Designing a small helical binder for an actinomycete DUF4265 protein

How does a helix grip a surface that is both greasy and charged? This site, on a DUF4265 domain-containing protein from Actinomycetes, mixes aromatic and aliphatic side chains with acids and arginines, across strands and loops. Covering the first group can pay, but burying the second without partners costs energy.

Here is the target: MADQFREHPSKTSRLVNGTLIPLTSALEANETVWFVLPTADGDEQVWEGLLAYRPSDIDRAEVRAIPLFAYDLNYGDEVAVISSDEGALVATDVVTDNGRYTFRVWLEDGDASVMRELVREFGEMGCSIEPYSDRLLGLGCERSAAQAVADALSAGEKAGRFVYETGRQQTR

And here is our starting binder, 80 residues long: MLEKLKELKEELEKATTAKELREVVKKLAKLVFPDKKEQLRFLKLVEFVMGPIENEESFKKFKKEFRKVLKKFEEKFKKQ

All the structures and outcomes we will see are computed, not measured. Each trial edits the baseline, meaning the best design so far, and is compared with it.

We begin with K37I, in the binder's third helix, where the lysine rests against target R172. In this binder, the edit is predicted to impair binding. The model cannot place the mutant reliably, so we have no new contacts to read; perhaps this spot prefers a flexible, polar side chain. We keep the lysine.

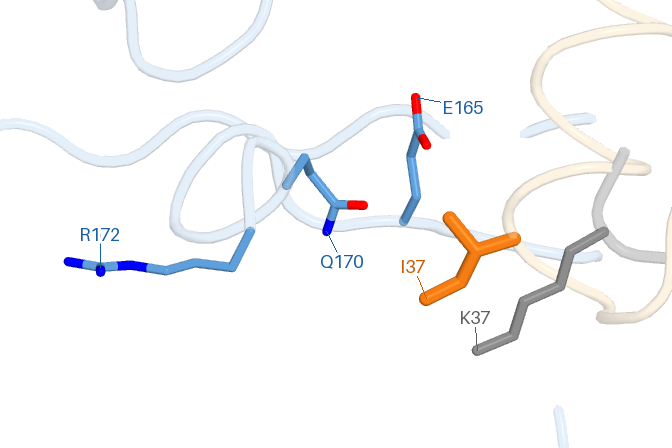
K37I near target E165, Q170 and R172, with the old side chain in gray, the new one in orange and target residues in blue. Only one of the repeated predictions is pictured each time, with dashes for its possible hydrogen bonds; a bond that most other predictions lack is treated as absent in the text.

Trial 2 is E47H, on the same helix. The glutamate lies against target W106, Y132 and R135, hydrogen bonds to S133 and Y132, and forms a salt bridge with R135. The mutant shows enhanced predicted binding and becomes the baseline. Histidine keeps those neighbors and the S133 bond, while binder R41 gains a bond to target Q169. Its ring may suit the aromatic surroundings, but with the salt bridge gone, the contacts do not clearly explain the gain.

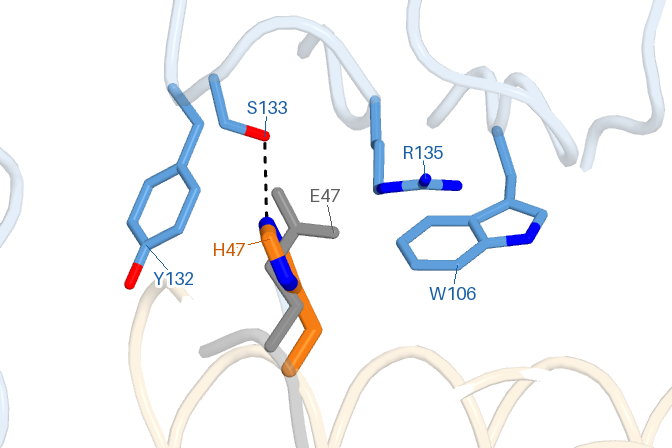
E47H with target W106, Y132, S133 and R135.

Trial 3 is F48M+F73Y. Binder F48 touches target R6, L37, V46, E48, F69 and Y132, whereas F73, in the fourth helix, has no lasting partner. The binder is now expected to hold on more tightly, and both edits stay. Methionine retains those contacts except Y132, and tyrosine just grazes target D41. A flexible chain may settle better at 48, though we cannot divide the credit.

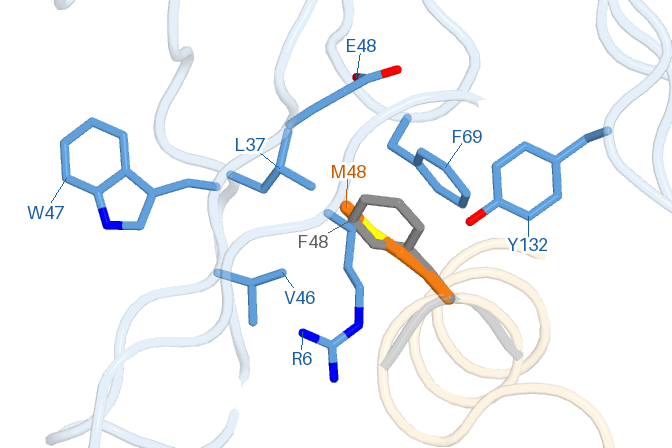
F48M among target R6, L37, V46, E48, F69 and Y132.

Trial 4 is R22H+L43I+V49K. Binder R22, in the second helix, sits against the like-charged target R135; L43 touches target W106; and V49 meets target Q4, V46 and R6. Our model suggests that the combination severely hinders recognition. No trustworthy complex emerges, and any of the three could be responsible. The baseline stands.

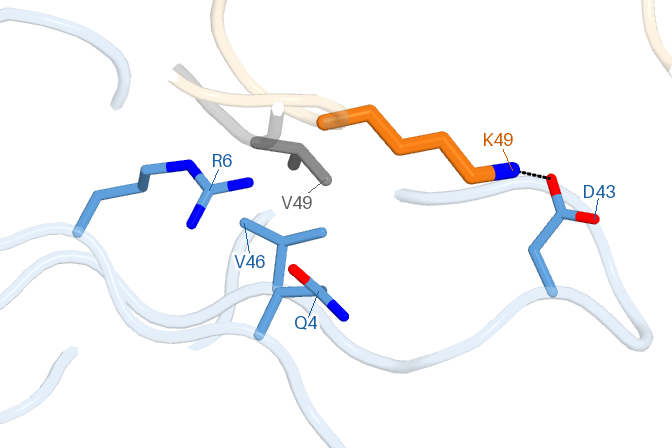
V49K with target Q4, R6, D43 and V46.

Trial 5 is R22H+K30E+K44I. Binder R22 still faces target R135, and K30 has no regular contact. K44 reaches across target F69, W106 and L136, bonds to the L68 backbone and pairs with E165, but lies near the positive R104. The prediction is that this binder likely binds tighter, so we adopt all three edits. H22 hydrogen bonds to target R135, I44 nestles against F69 and L136, and E30 stays uninvolved. Relief of like-charge repulsion at 22 and 44 is a plausible reason, although neither is tested alone.

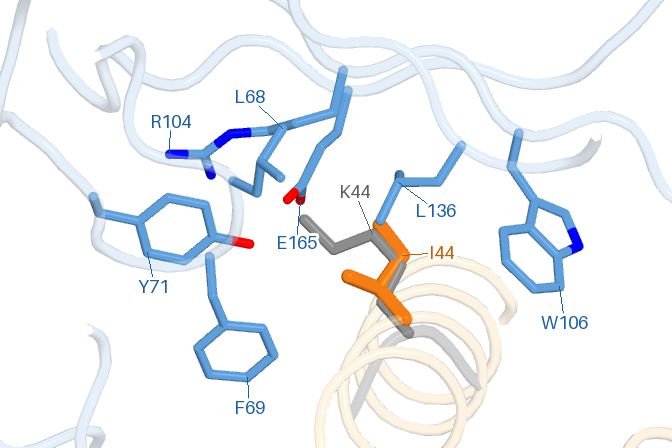
K44I with target L68, F69, R104, W106, L136 and E165.

Trial 6 takes V49K by itself. The valine touches target V46 and makes a backbone hydrogen bond with R6. This variant has higher predicted affinity and becomes the baseline. Lysine lies along target F5 and forms a salt bridge with D3; elsewhere, binder K76 pairs with target D43. A long chain with a positive tip seems to suit this aromatic and acidic pair. With R22H and V49K both accepted, suspicion for trial 4 falls on L43I, though the background has changed.

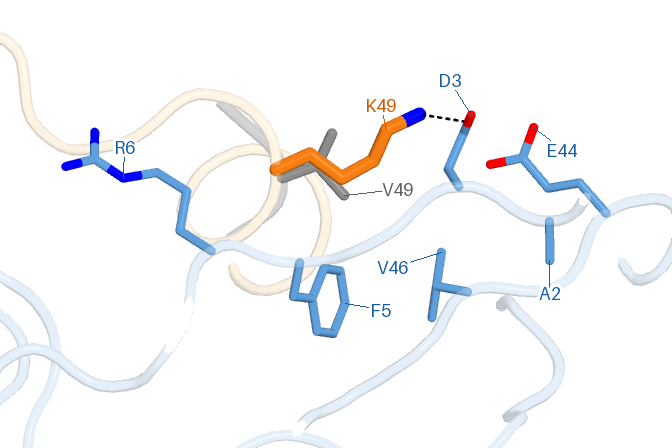
V49K with target D3, F5, R6 and V46.

Trial 7 is H47Y. The histidine is surrounded by target W106, Y132, S133, R135 and L136, and hydrogen bonds to S133. Introducing tyrosine is predicted to impair binding badly, and we discard it. The binding arrangement becomes uncertain. Tyrosine is probably too long to fit here and still make that bond.

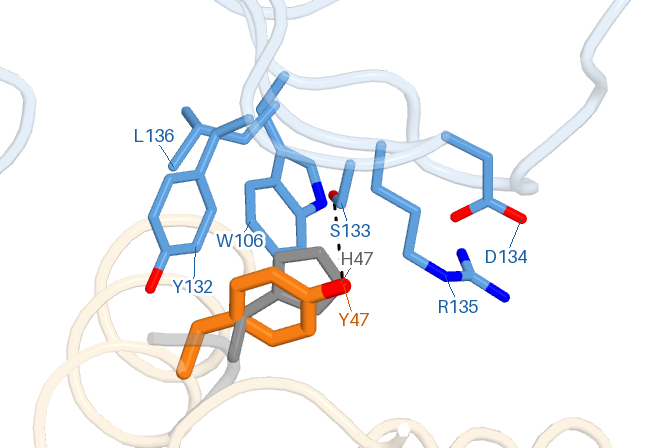
H47Y with target W106, Y132, S133, R135 and L136.

Trial 8 is L40F+R41S. Binder L40 covers target W106, V163, Y164 and E165. R41 touches target A40, F69 and Y71, and hydrogen bonds to Y71 and the backbones of P38 and F69. The mutant's computed binding is greatly diminished, so neither edit survives. The binder shifts, phenylalanine retains only target V163, and serine finds no stable partner. Extra bulk at 40, lost reach at 41, or both could account for this.

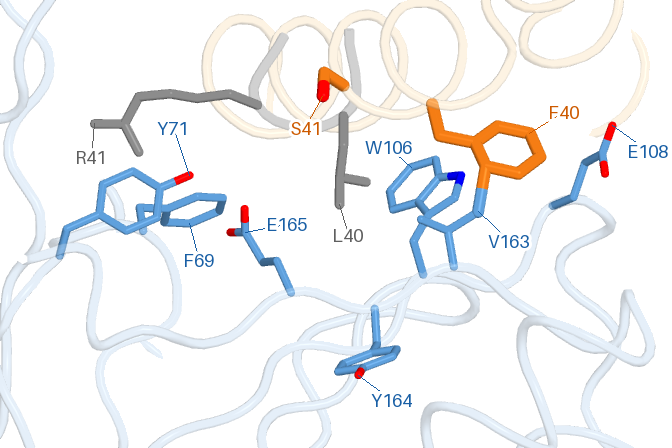
L40F+R41S with target F69, Y71, W106, V163, Y164 and E165.

Trial 9 is R41E+G51E+Y73L. Besides binder R41 and its network, this alters G51, a loop residue brushing target R6, and Y73, which now hydrogen bonds to target D41. The binder is expected to hold on far more loosely, and the baseline stays. The model offers no dependable structure. Glutamate cannot donate arginine's hydrogen bonds, nor leucine tyrosine's, but the causes are entangled.

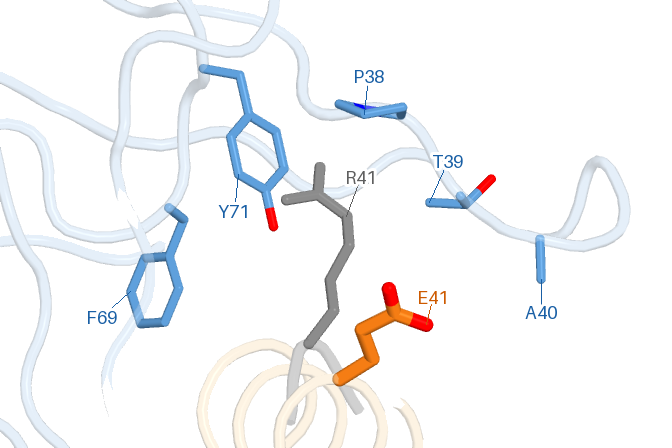
R41E with target P38, A40, F69 and Y71.

Trial 10 is L43A+P52A. Binder L43 leans on target W106, and the loop residue P52 on target S133. Our model suggests that the pair strongly hinders recognition, so we drop it. A43 still touches the tryptophan, but A52 loses its contact. Less hydrophobic cover, a floppier loop, or both may be to blame.

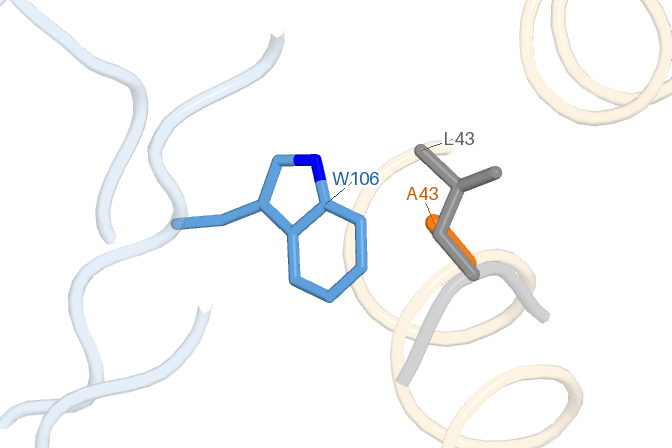
L43A beside target W106.

Trial 11 isolates R41S, replacing the arginine that bonds to target P38, F69 and Y71. By prediction, the binder likely binds much more loosely, and arginine stays. Serine manages a hydrogen bond to target Y71 but loses the backbone bonds and the packing, presumably for lack of reach. This edit could therefore explain trial 8 alone, leaving L40F unresolved.

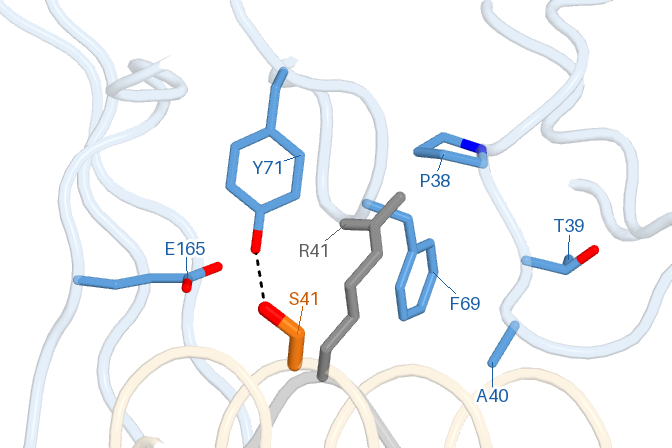
R41S with target P38, A40, F69 and Y71.

Trial 12 is K49E, at the lysine that touches target F5 and pairs with D3. The variant's predicted affinity is lower, and we set it aside. Glutamate contacts target M1 and makes a backbone bond with R6, while the salt bridge disappears and binder L45 and M48 lose target F5. Together with trial 6, this suggests a preference for positive charge here.

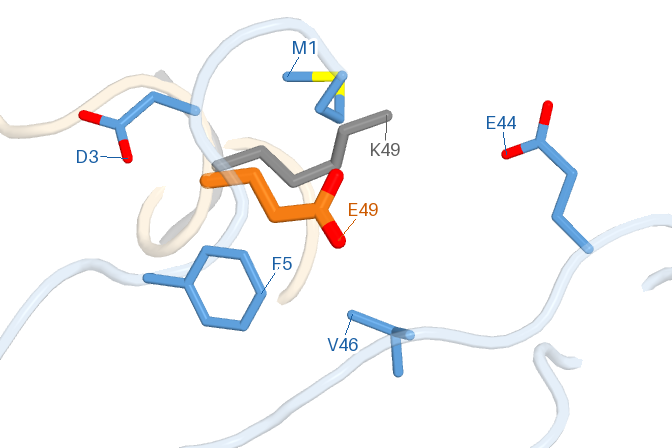
K49E with target M1, D3 and F5.

Trial 13 is R41F, again at the arginine lying against target A40, F69 and Y71. In this binder, phenylalanine is predicted to impair binding severely, and it is not kept. We get no credible placement. Even among aromatic neighbors, bulk apparently cannot replace long-reaching hydrogen bond donors.

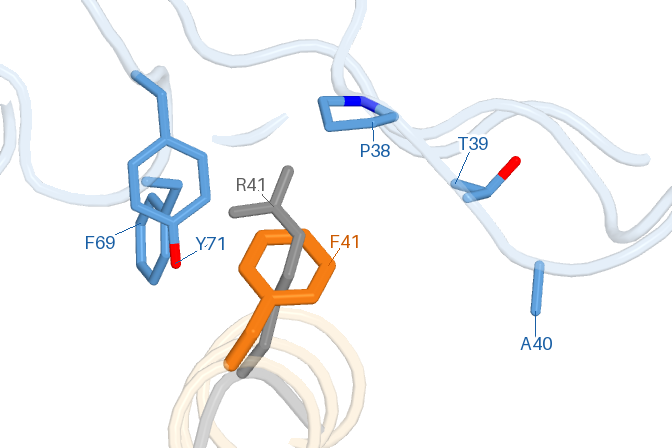
R41F with target P38, A40, F69 and Y71.

Trial 14 is L12H+H47E. Binder L12, in the first helix, has no steady hold on the target, while H47 sits by target W106 and Y132 and bonds to S133. The mutant's computed binding is about preserved, and the baseline is unchanged. H12 stays off the interface, and glutamate keeps the S133 bond and most neighbors. Histidine's earlier advantage may thus depend on context, or L12H may mask a difference.

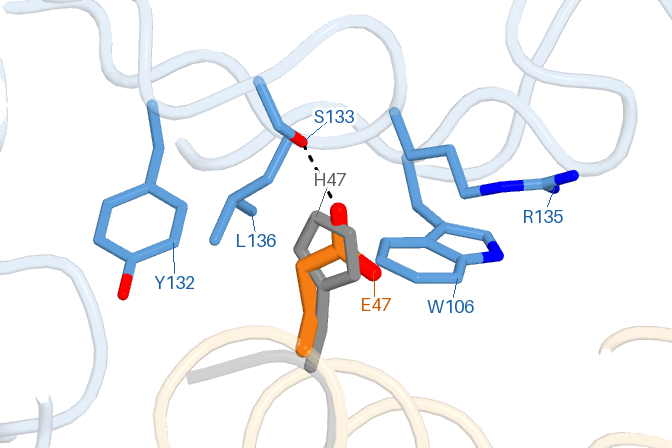
H47E with target W106, Y132, S133, R135 and L136.

Trial 15 is L45I. The leucine fits among target F5, T39, V46 and F69. After the edit, the binder is expected to hold on more loosely, so leucine remains. Isoleucine loses target T39, and binder R41 loses its bond to the target P38 backbone. The two isomers branch at different points, so shape probably matters here.

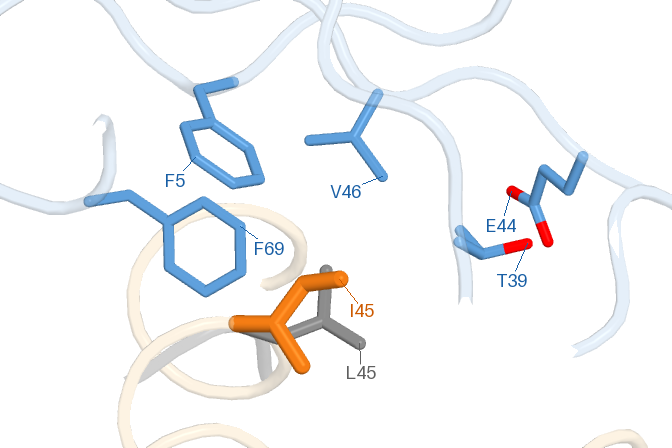
L45I with target F5, T39, V46 and F69.

Trial 16 is K26D+L45F. Binder K26, in the second helix, forms a salt bridge with target E108, and L45 occupies the hollow we just saw. Our model suggests that these edits greatly hinder recognition, and we reject them. With no reliable complex, we can only infer that aspartate repels target E108, that phenylalanine crowds the hollow, or both.

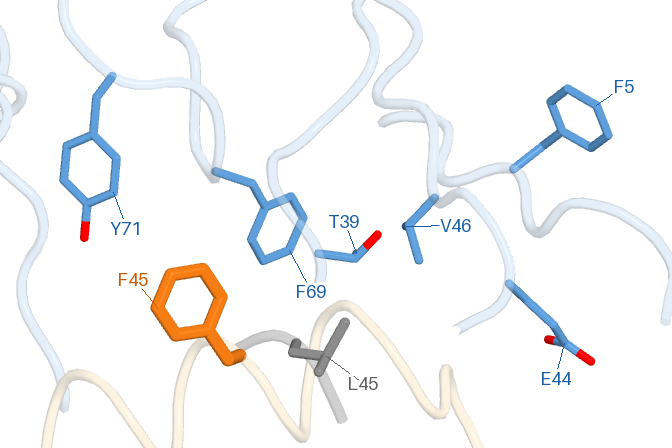
L45F with target F5, T39, V46 and F69.

The best design is therefore the one from trial 6, carrying R22H+K30E+K44I+E47H+F48M+V49K+F73Y. It is predicted to bind far better than the start, with a confidently modelled interface.

Its sequence is: MLEKLKELKEELEKATTAKELHEVVKKLAELVFPDKKEQLRFLILVHMKMGPIENEESFKKFKKEFRKVLKKYEEKFKKQ

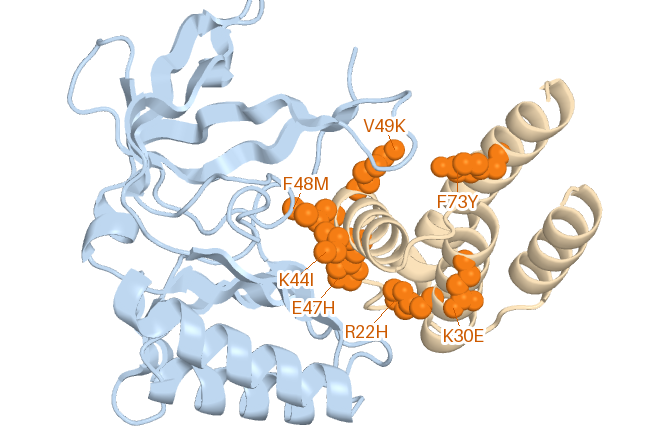
The final complex, with the target pale blue, the binder pale orange and side chains that differ from the start as orange spheres.

So what does this target want? The predictions favor a third helix that lays hydrophobic side chains over the target's aromatic patch: binder L40 and L43 against target W106, I44 and L45 against F69, and M48 between F5 and Y132. Leucine is preferred to isoleucine at 45; the evidence for the other four comes from combined edits.

Among polar positions, the predictions most clearly favor arginine at binder 41, bonding to the target's backbone and Y71. They also favor lysine at 49 near target D3, lysine over isoleucine at 37, and a medium-sized partner for target S133 at 47, either histidine or glutamate. Less directly, they support binder H22 by target R135, K26 by E108, P52 by S133, and K72, Y73 and K76 along the target's acidic D41, D43 and E44. They argue against replacing binder R41, putting tyrosine at 47 or an acid at 49, and, more tentatively, shrinking or reshaping L43.